The target is a BrnT family toxin from the Rhizobium/Agrobacterium group.

Target sequence: MRKHGVGFQTAIRIFENAVLSWVDERAAYGELRHHTIGQIEGVVFLAVIHTDRAGKIRLISARPANRRERKRYDEEIRKRVEP

Starting nanobody, numbered sequentially along the chain: QVQLQESGGGLVQAGGSLRLSCVASGRSISTLATVWFRQAPGKERKFVAAILGDYTAYAESVKGRFTISRDNAKNTVHLQMNSLKPEDTAVYYCHSHDLYYNRQYWGKGTQVTVSS

Predicted starting complex, target first:
């Protein structure tokens, strides 16, 4: 059975841990895209699109986070926990 | 202001069922990633189940026994818990991620106690 990248059911596991989200304003197709970084056995990076019509979260893609994204995540999560 | 309110907890015998509800106010649950966590006395908080859009995920310890679902009309996320075991005893927390505003919300929790 073929799989495309990180499966979305696997990607949703990032919510087992803290996540860091931000808006990608480069998404110019009349809707904002959200990037969410979270951790499961490595780091899984989610892009989330919110549509006005249904107000329903749709997953576009999921991929491993790069080194800069992982560092940003680690720094933010450390702030939420005693040193 | 967003608030999450859990309900449906209580005392049940092993093998029984409970249905938890998490009602959101201030934001539509269709725009949230909603997670159930549980915390037993003296233990760390543990993931139980999550729902994001049409996607769900479960902890291995509850897979096949628990079902998470969303009722957008009532702005509620449910956790149907079947075949309950004493090890499921915990305070269950509803937690939501607002990915649009990068904010998180916690409910106050609801106690579930499963007796032998």
């Amino acid at each position: 059975m073929r799989k495309h990248g990180v499966g979305f059911q696997t990607a949703i596991r990032i919510f087992e841990n803290a996540v860091l989200s931000w808006v990608d304003e480069r998404a110019a197709y009349g809707e904002l895209r959200h990037h969410t970084i979270g951790q499961i056995e490595g780091v899984v990076f989610l892009a989330v699109i919110h549509t006005d019509r249904a107000g329903k979260i749709r997953l576009i893609s999921a991929r491993p986070a790069n080194r800069r994204e992982r560092k940003r995540y680690d720094e933010e999560i450390r702030k939420r926990v005693e040193p | 202001q967003v608030q999450l309110q859990e309900s449906g907890g209580g005392l049940v015998q092993a093998g029984g069922s409970l249905r938890l509800s998490c009602v959101a106010s201030g934001r539509s649950i269709s725009t949230l990633a909603t997670v159930w966590f549980r915390q037993a006395p003296g233990k760390e908080r543990k993931f139980v189940a999550a729902i994001l859009g049409d996607y769900t995920a479960y902890a291995e310890s509850v897979k096949g026994r628990f079902t998470i679902s969303r009722d957008n009309a009532k702005n509620t996320v449910h956790l149907q818990m079947n075949s309950l075991k004493p090890e499921d005893t915990a305070v269950y927390y509803c937690h939501s991620h607002d990915l649009y505003y990068n904010r998180q919300y916690w409910g106050k929790g609801t106690q579930v106690t499963v007796s032998s």

All structures and binding effects described here come from computation, and none has been measured.

In the first trial, Ser30Asp + Tyr55Trp + Thr56Ile is predicted to weaken binding. The binder's Tyr55, in CDR2, rests against target Phe8 and Leu59, and tryptophan extends that contact to Ala11, Ile12 and Val48. However, Asp30 in CDR1 loses the serine's hydrogen bond to the backbone of target Gly55, and the salt bridge between binder Asp54 and target Lys56 disappears. Binder position 56 stays peripheral. The polar losses may outweigh the added packing, and the starting design remains the parent sequence.

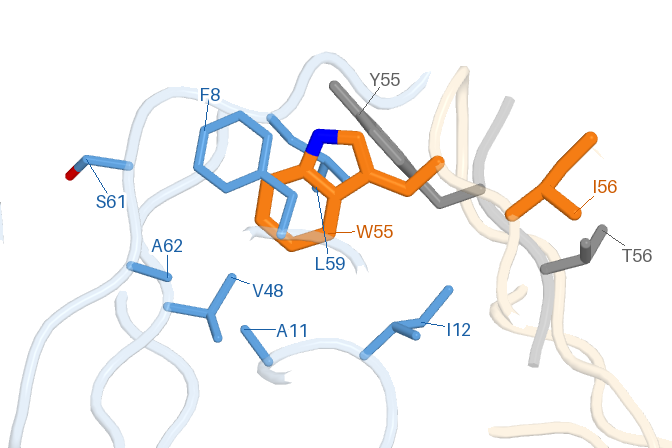
Tyr55Trp + Thr56Ile near target Phe8, Ile12 and Leu59, with old side chains in gray, new ones in orange and target residues in blue. Dashes in these pictures mark polar contacts in a single prediction; the text counts only contacts that most of the models share.

With Leu99Phe, modelled binding is comparable to that of the parent sequence. This CDR3 leucine touches target Phe15, while the larger ring also reaches His34, Thr36, His50 and Ile57. There is evidently room for it, but the extra contact brings no clear gain, and the change is not kept.

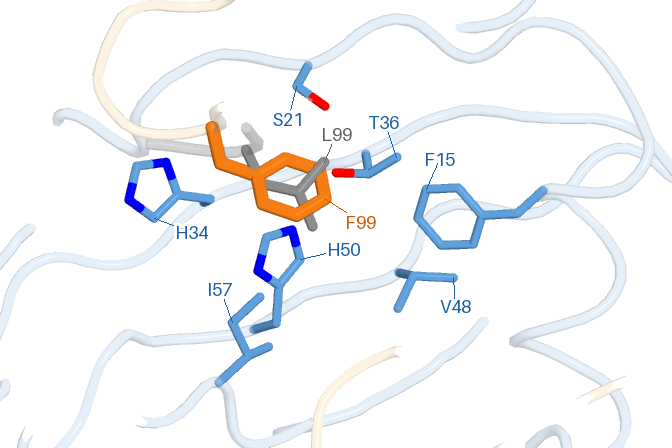
Leu99Phe beside target Phe15, His34, Thr36, His50 and Ile57.

For Asp54Val + Ala57Pro + Tyr100Glu, predicted affinity falls sharply. No reliable binding arrangement emerges, so we can only reason from the old contacts. Valine cannot pair with target Lys56, proline constrains the CDR2 backbone where alanine meets target Ile12, and glutamate replaces a CDR3 ring lying against target His34. Any of these could contribute.

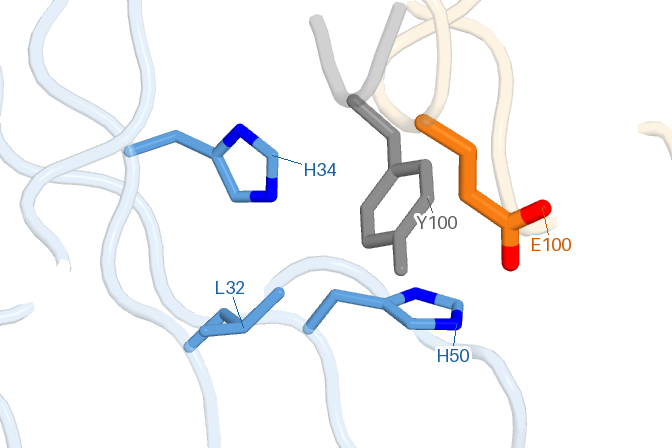
Tyr100Glu, laid onto the earlier design's pose, near target Leu32, His34 and His50.

The calculation for Leu52Asp + Tyr55Phe + Thr56Leu suggests much poorer binding, again with no dependable model of the complex. In the parent sequence, Leu52 of CDR2 sits against target Phe15, Ile57 and Leu59. Burying a carboxylate among these nonpolar groups would be costly, which makes the aspartate a plausible cause, although the other two changes are not excluded.

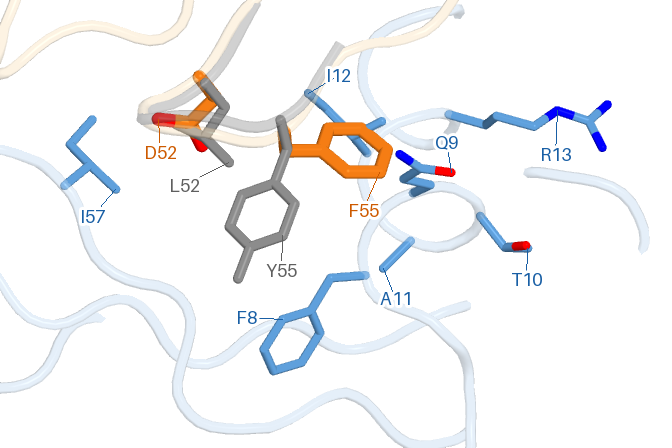
Leu52Asp + Tyr55Phe, laid onto the earlier design's pose, near target Phe8, Ile12 and Ile57.

With Ala33Leu + Leu52Gly + Leu99Phe, the binder is expected to bind far less tightly, and its placement is uncertain. All three original residues touch target Phe15. Since Leu99Phe is tolerated alone, suspicion falls on crowding from leucine at CDR1 position 33, a cavity left by glycine at binder position 52, or the combination.

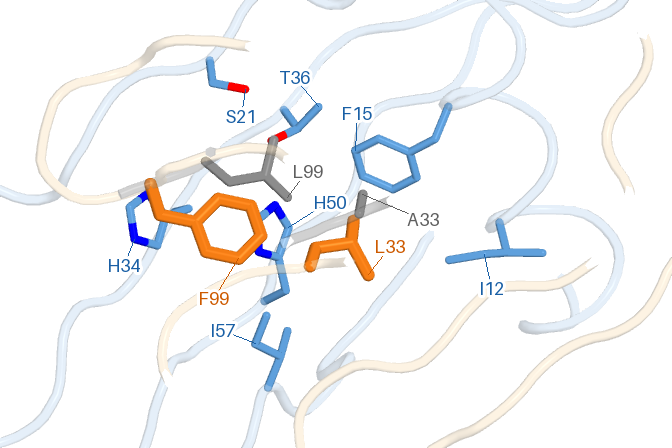
Leu99Phe + Ala33Leu around target Phe15, with Ile12, His50 and Ile57 also drawn.

The predicted effect of Tyr55Glu + Gln104Glu on binding is favorable. Binder Glu55 keeps the contacts with target Phe8 and Leu59 and adds Ile12, so an aromatic ring is not required here. Its methylene groups may supply the packing while the charged tip stays wet. Glu104 in CDR3 only grazes target Ala18, Val19 and Arg80, though it could feel the arginine's positive charge. The credit cannot be divided, and both changes enter the parent sequence.

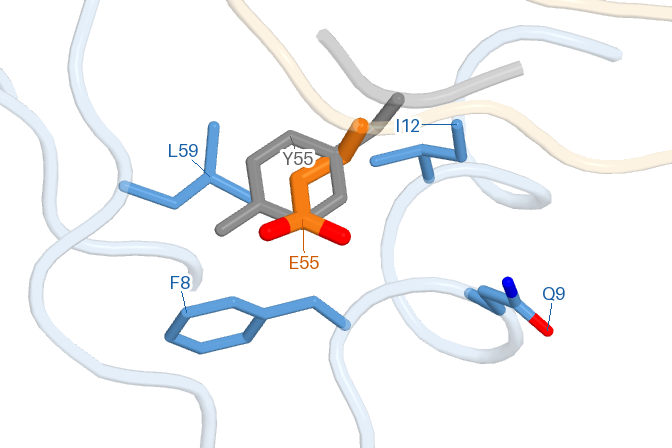
Tyr55Glu beside target Phe8, Gln9, Ile12 and Leu59.

Gly53Tyr + His97Phe + Asn102Asp is predicted to weaken binding greatly, leaving no trustworthy complex. In the parent sequence, His97 of CDR3 touches target Phe15 and Val19 and hydrogen-bonds to the Phe15 backbone, while binder Asn102 bonds to the backbone of target Ser21. Neither replacement side chain normally donates a hydrogen bond, and tyrosine adds considerable bulk to CDR2 near target Ile57. Each is a possible liability.

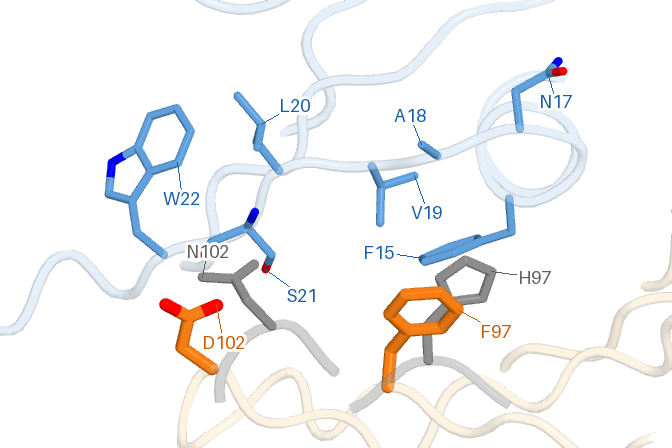
His97Phe + Asn102Asp along the target segment from Phe15 to Trp22.

With Leu99Pro, computed binding is reduced relative to the parent sequence. The leucine now lies against target Phe15 and His50, whereas proline touches His50 and Ile57. New hydrogen bonds join binder Ser30 to target Ile57 and binder His97 to target Ser21, but with these neighbors they apparently do not offset the lost packing or the stiffened loop. Leucine stays.

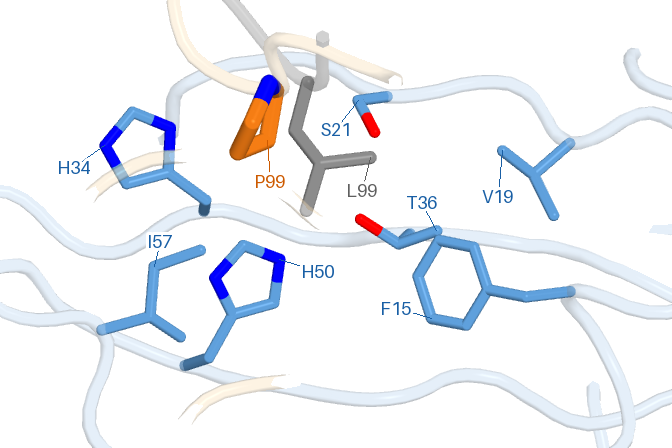
Leu99Pro among target Phe15, Ser21, His50 and Ile57.

For Ser30Ala + Ala57Glu, predicted affinity is maintained. Binder Ala30 gives up the hydrogen bond to target Gly55, while binder Glu57 extends from target Ile12 to Gln9 and Arg13 on the same helix. A loss and a gain may cancel, or both may be minor. Neither change is adopted.

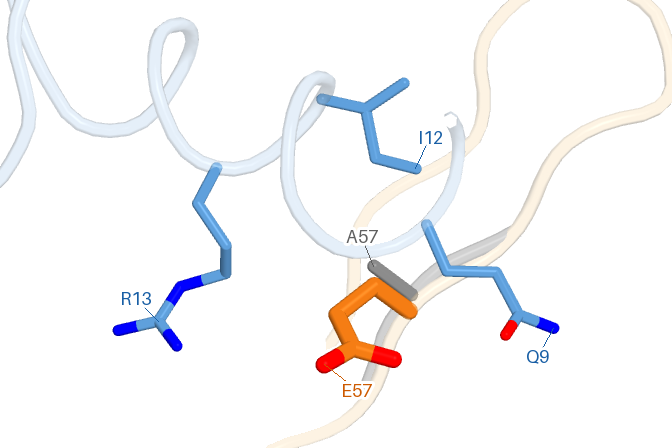
Ala57Glu next to target Gln9, Ile12 and Arg13.

Modelling Ser30Met + Thr31Gln + Thr56Leu suggests essentially unchanged binding. Binder Met30 trades the serine's hydrogen bond for packing on target Gly55 and Lys56 and a main-chain bond to Ile57. Binder Gln31 loosens the threonine's contact with target Gly55, and Leu56 only skims target Gln9 and Ile12. This edge of the interface seems permissive, and the parent sequence stands.

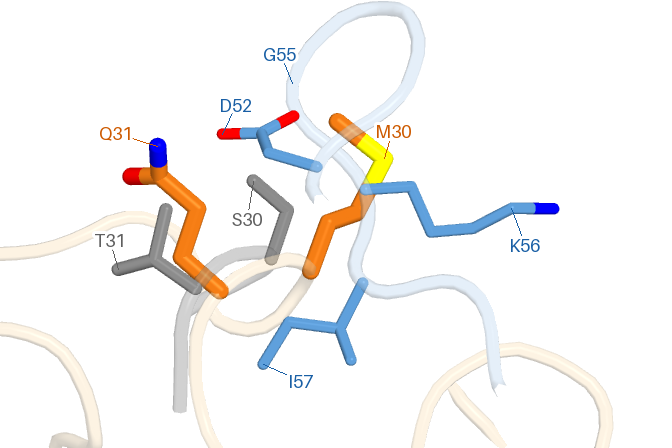
Ser30Met + Thr31Gln near target Asp52, Gly55, Lys56 and Ile57.

With Tyr100Trp, the binder is expected to bind about as tightly. The indole keeps target His34 and adds Val23 and Leu32, and the backbone of binder Leu99 gains a hydrogen bond to target Ser21. The contacts do not explain why this fails to help, and tyrosine is retained.

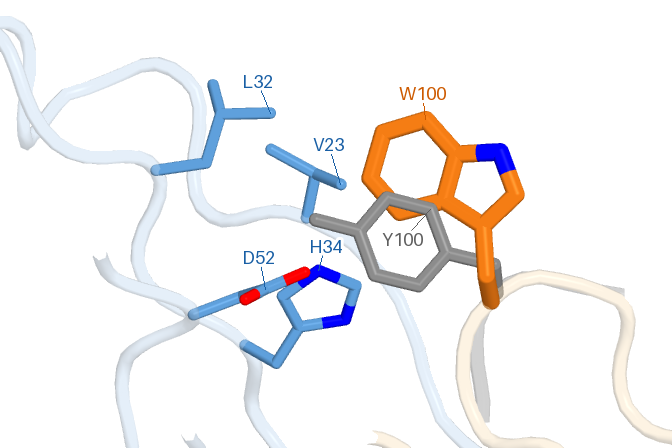
Tyr100Trp beside target Val23, Leu32 and His34.

The predicted effect of His97Val + Glu104Ile is strongly detrimental, and no convincing complex is obtained. Valine cannot reproduce the histidine's hydrogen bond to the backbone of target Phe15, and isoleucine removes a negative charge near target Arg80. As with phenylalanine earlier, a nonpolar residue at binder position 97 accompanies a large loss, though neither is tested alone.

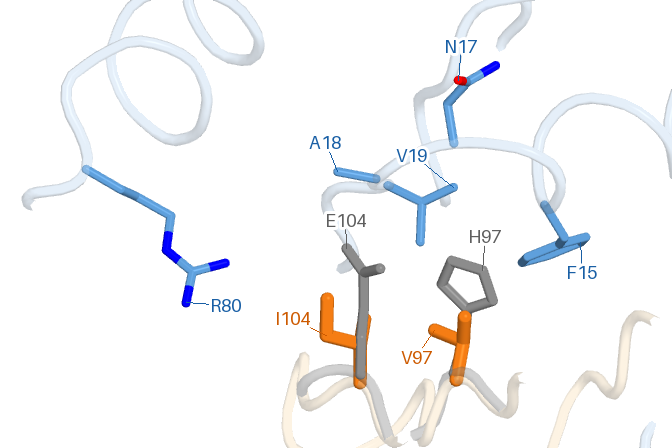
His97Val + Glu104Ile near target Phe15, Ala18, Val19 and Arg80.

Ala50Ser + Gly53Asp + Tyr100Ala weakens binding in the prediction. Binder Asp53 gains contact with target Arg58 and Leu59, including a hydrogen bond to the latter's backbone, and binder Ser30 engages target Lys56 and Ile57. Against this, Ala100 largely withdraws from target His34, and binder Asp54 loses its salt bridge. Binder position 50 remains marginal. One reading is that the new CDR2 contacts displace a more useful one. The set is discarded.

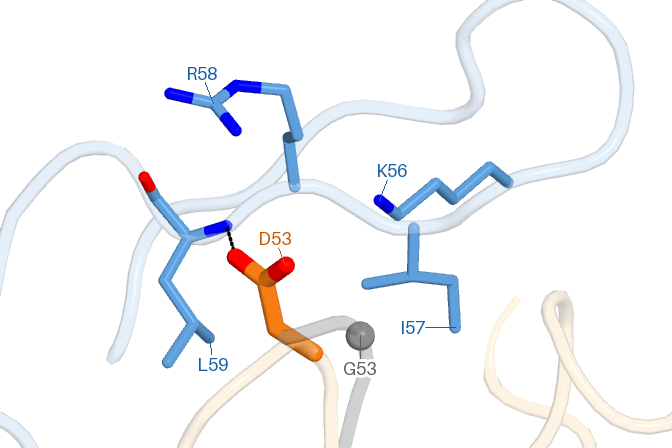
Gly53Asp beside target Lys56, Ile57, Arg58 and Leu59.

Under Glu55Arg, modelled binding is lower than for the parent sequence. Arginine still touches target Phe8 and Leu59 but loses Ile12. Binder Ala57 picks up target Gln9, yet the salt bridge from Asp54 to target Lys56 breaks again. This single change shows that glutamate is preferred to arginine, perhaps because of its charge or the way it seats CDR2.

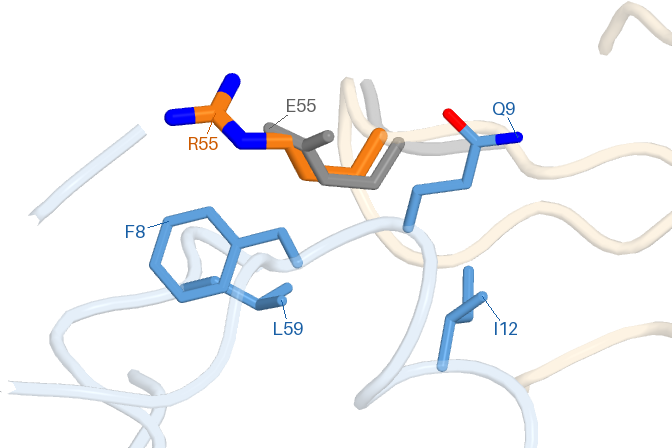
Glu55Arg beside target Phe8, Gln9, Ile12 and Leu59.

For Leu52Val, predicted affinity improves. Valine keeps the leucine's contacts with target Ile12, Phe15 and Ile57 and gives up Leu59. Meanwhile, binder Ser30 comes against target Lys56 and forms a main-chain hydrogen bond with Ile57. A shorter side chain that is still hydrophobic may let the neighboring loops settle more snugly. Val52 joins the parent sequence.

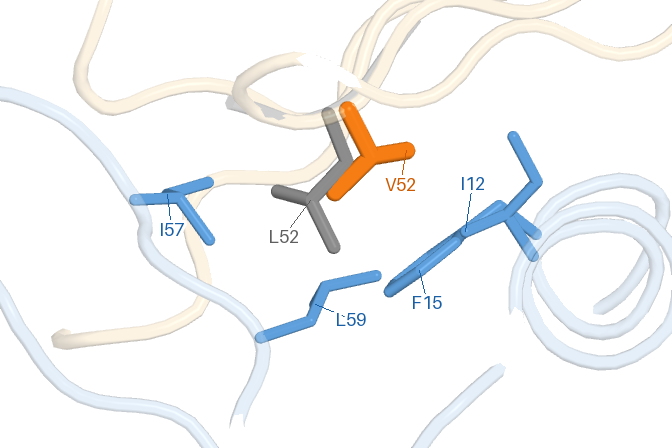
Leu52Val among target Ile12, Phe15, Ile57 and Leu59.

The calculation for His97Asn + Leu99Pro + Tyr100Ser suggests better binding. Binder Asn97 preserves the packing on target Phe15 and Val19 and hydrogen-bonds to the backbones of both Phe15 and Asn17. Binder Glu104 now rests on target Ala18. Pro99 keeps only target His50, and Ser100 scarcely reaches His34. Proline is unfavorable in the earlier background, so its value probably depends on its surroundings. All three changes are carried forward.

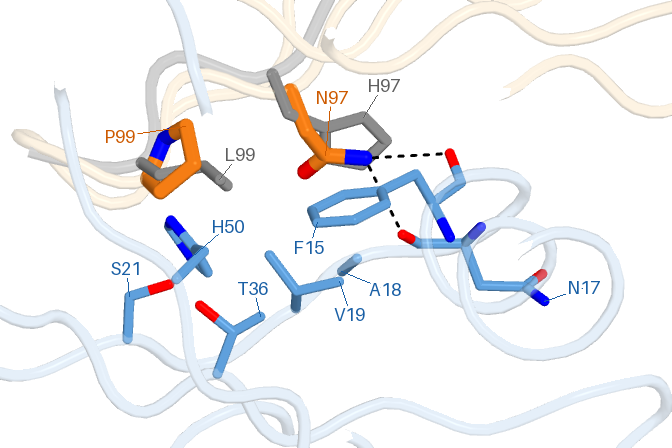
Leu99Pro + His97Asn near target Phe15, Asn17, Val19 and His50.

With the reversion Pro99Leu, the binder is expected to bind less tightly. Leucine regains target Phe15, but binder Asn97 loses both backbone hydrogen bonds and Glu104 leaves target Ala18. In this version of CDR3, proline seems to help by supporting a loop shape that positions those neighbors, and it stays.

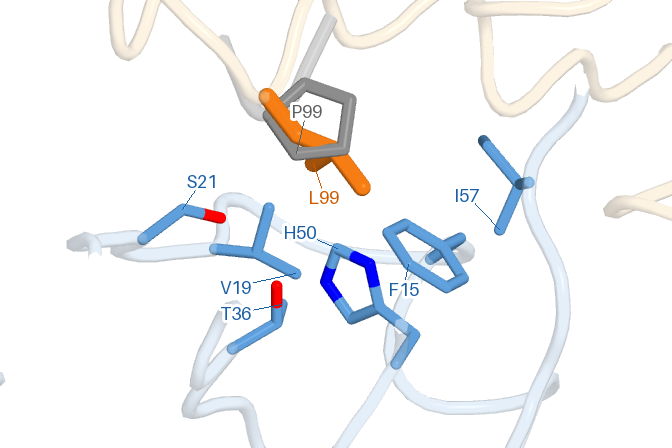
Pro99Leu near target Phe15, Ser21, His50 and Ile57.

The predicted effect of Pro99Thr is neutral. Threonine touches target Phe15 and Ser21 as well as His50, without the losses seen for leucine. The proline ring is therefore not essential, and a compact side chain may be enough beside binder Asn97. The parent sequence is unchanged.

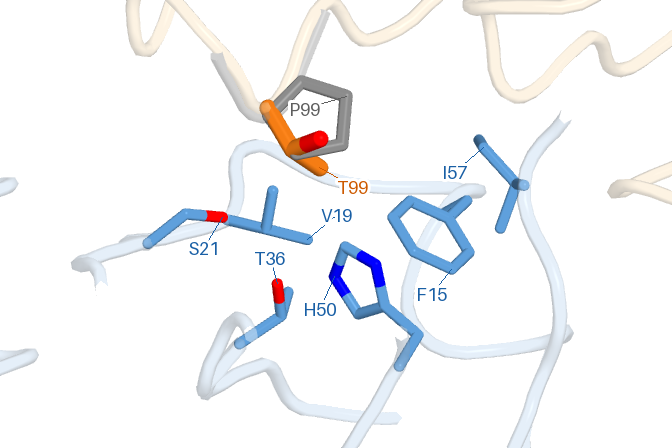
Pro99Thr near target Phe15, Ser21 and His50.

Glu55Asp + Ala57Phe is predicted to weaken binding severely. Aspartate keeps the charge but is shorter by a methylene, and it holds target Leu59 while losing Phe8 and Ile12. Binder Phe57 touches target Ile12 and Arg13. Lost reach at binder position 55 is a plausible explanation, although the bulky ring may also disturb the fit. Neither change is kept.

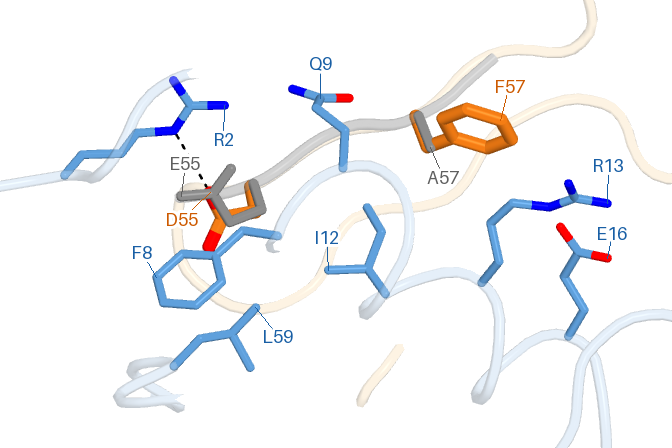
Glu55Asp + Ala57Phe near target Phe8, Ile12, Arg13 and Leu59.

The best design overall carries Leu52Val + Tyr55Glu + His97Asn + Leu99Pro + Tyr100Ser + Gln104Glu. It is predicted to bind far better than the starting nanobody, with a confidently modelled interface.

Final sequence: QVQLQESGGGLVQAGGSLRLSCVASGRSISTLATVWFRQAPGKERKFVAAIVGDETAYAESVKGRFTISRDNAKNTVHLQMNSLKPEDTAVYYCHSNDPSYNREYWGKGTQVTVSS

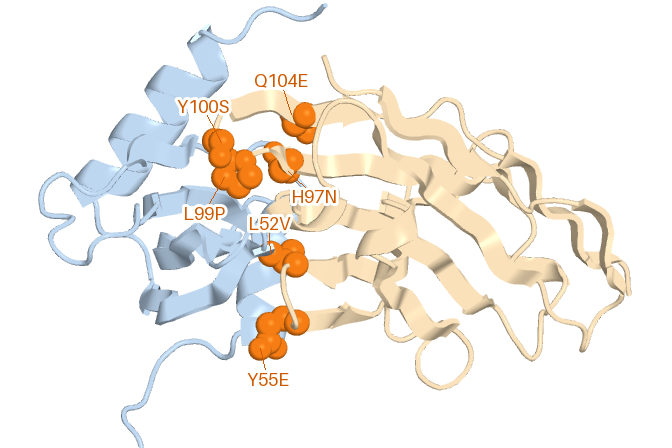
The whole final complex, with the target in pale blue, the binder in pale orange and side chains that differ from the start as orange spheres.

The predictions favor a close fit of modest side chains around target Ile12, Phe15 and Ile57. Binder Ala33, Val35 and Val52 cover Phe15, with valine preferred to leucine at position 52, while framework Phe37 and Phe47 rest against target Glu16. At binder position 55, the favored glutamate is long enough to span target Phe8, Ile12 and Leu59. Next to it, Asp54 pairs with target Lys56, and every modelled complex that loses this salt bridge fares worse.

In CDR3, the predictions favor polar groups that meet the target's backbone: Asn97 for Phe15 and Asn17, and Asn102 for Ser21. With Asn97 and Ser100 in place, binder position 99 suits proline or threonine better than leucine. Glu104 lies against target Ala18, though its own contribution is not isolated.

Arginine at binder position 55 is best avoided. So, on the weaker evidence of combined changes, are aspartate at 55, aspartate or glycine at 52, and nonpolar residues at 97. Larger rings at binder positions 99 and 100 add contact without a predicted gain, so this target appears to reward fit and well-placed hydrogen bonds more than bulk.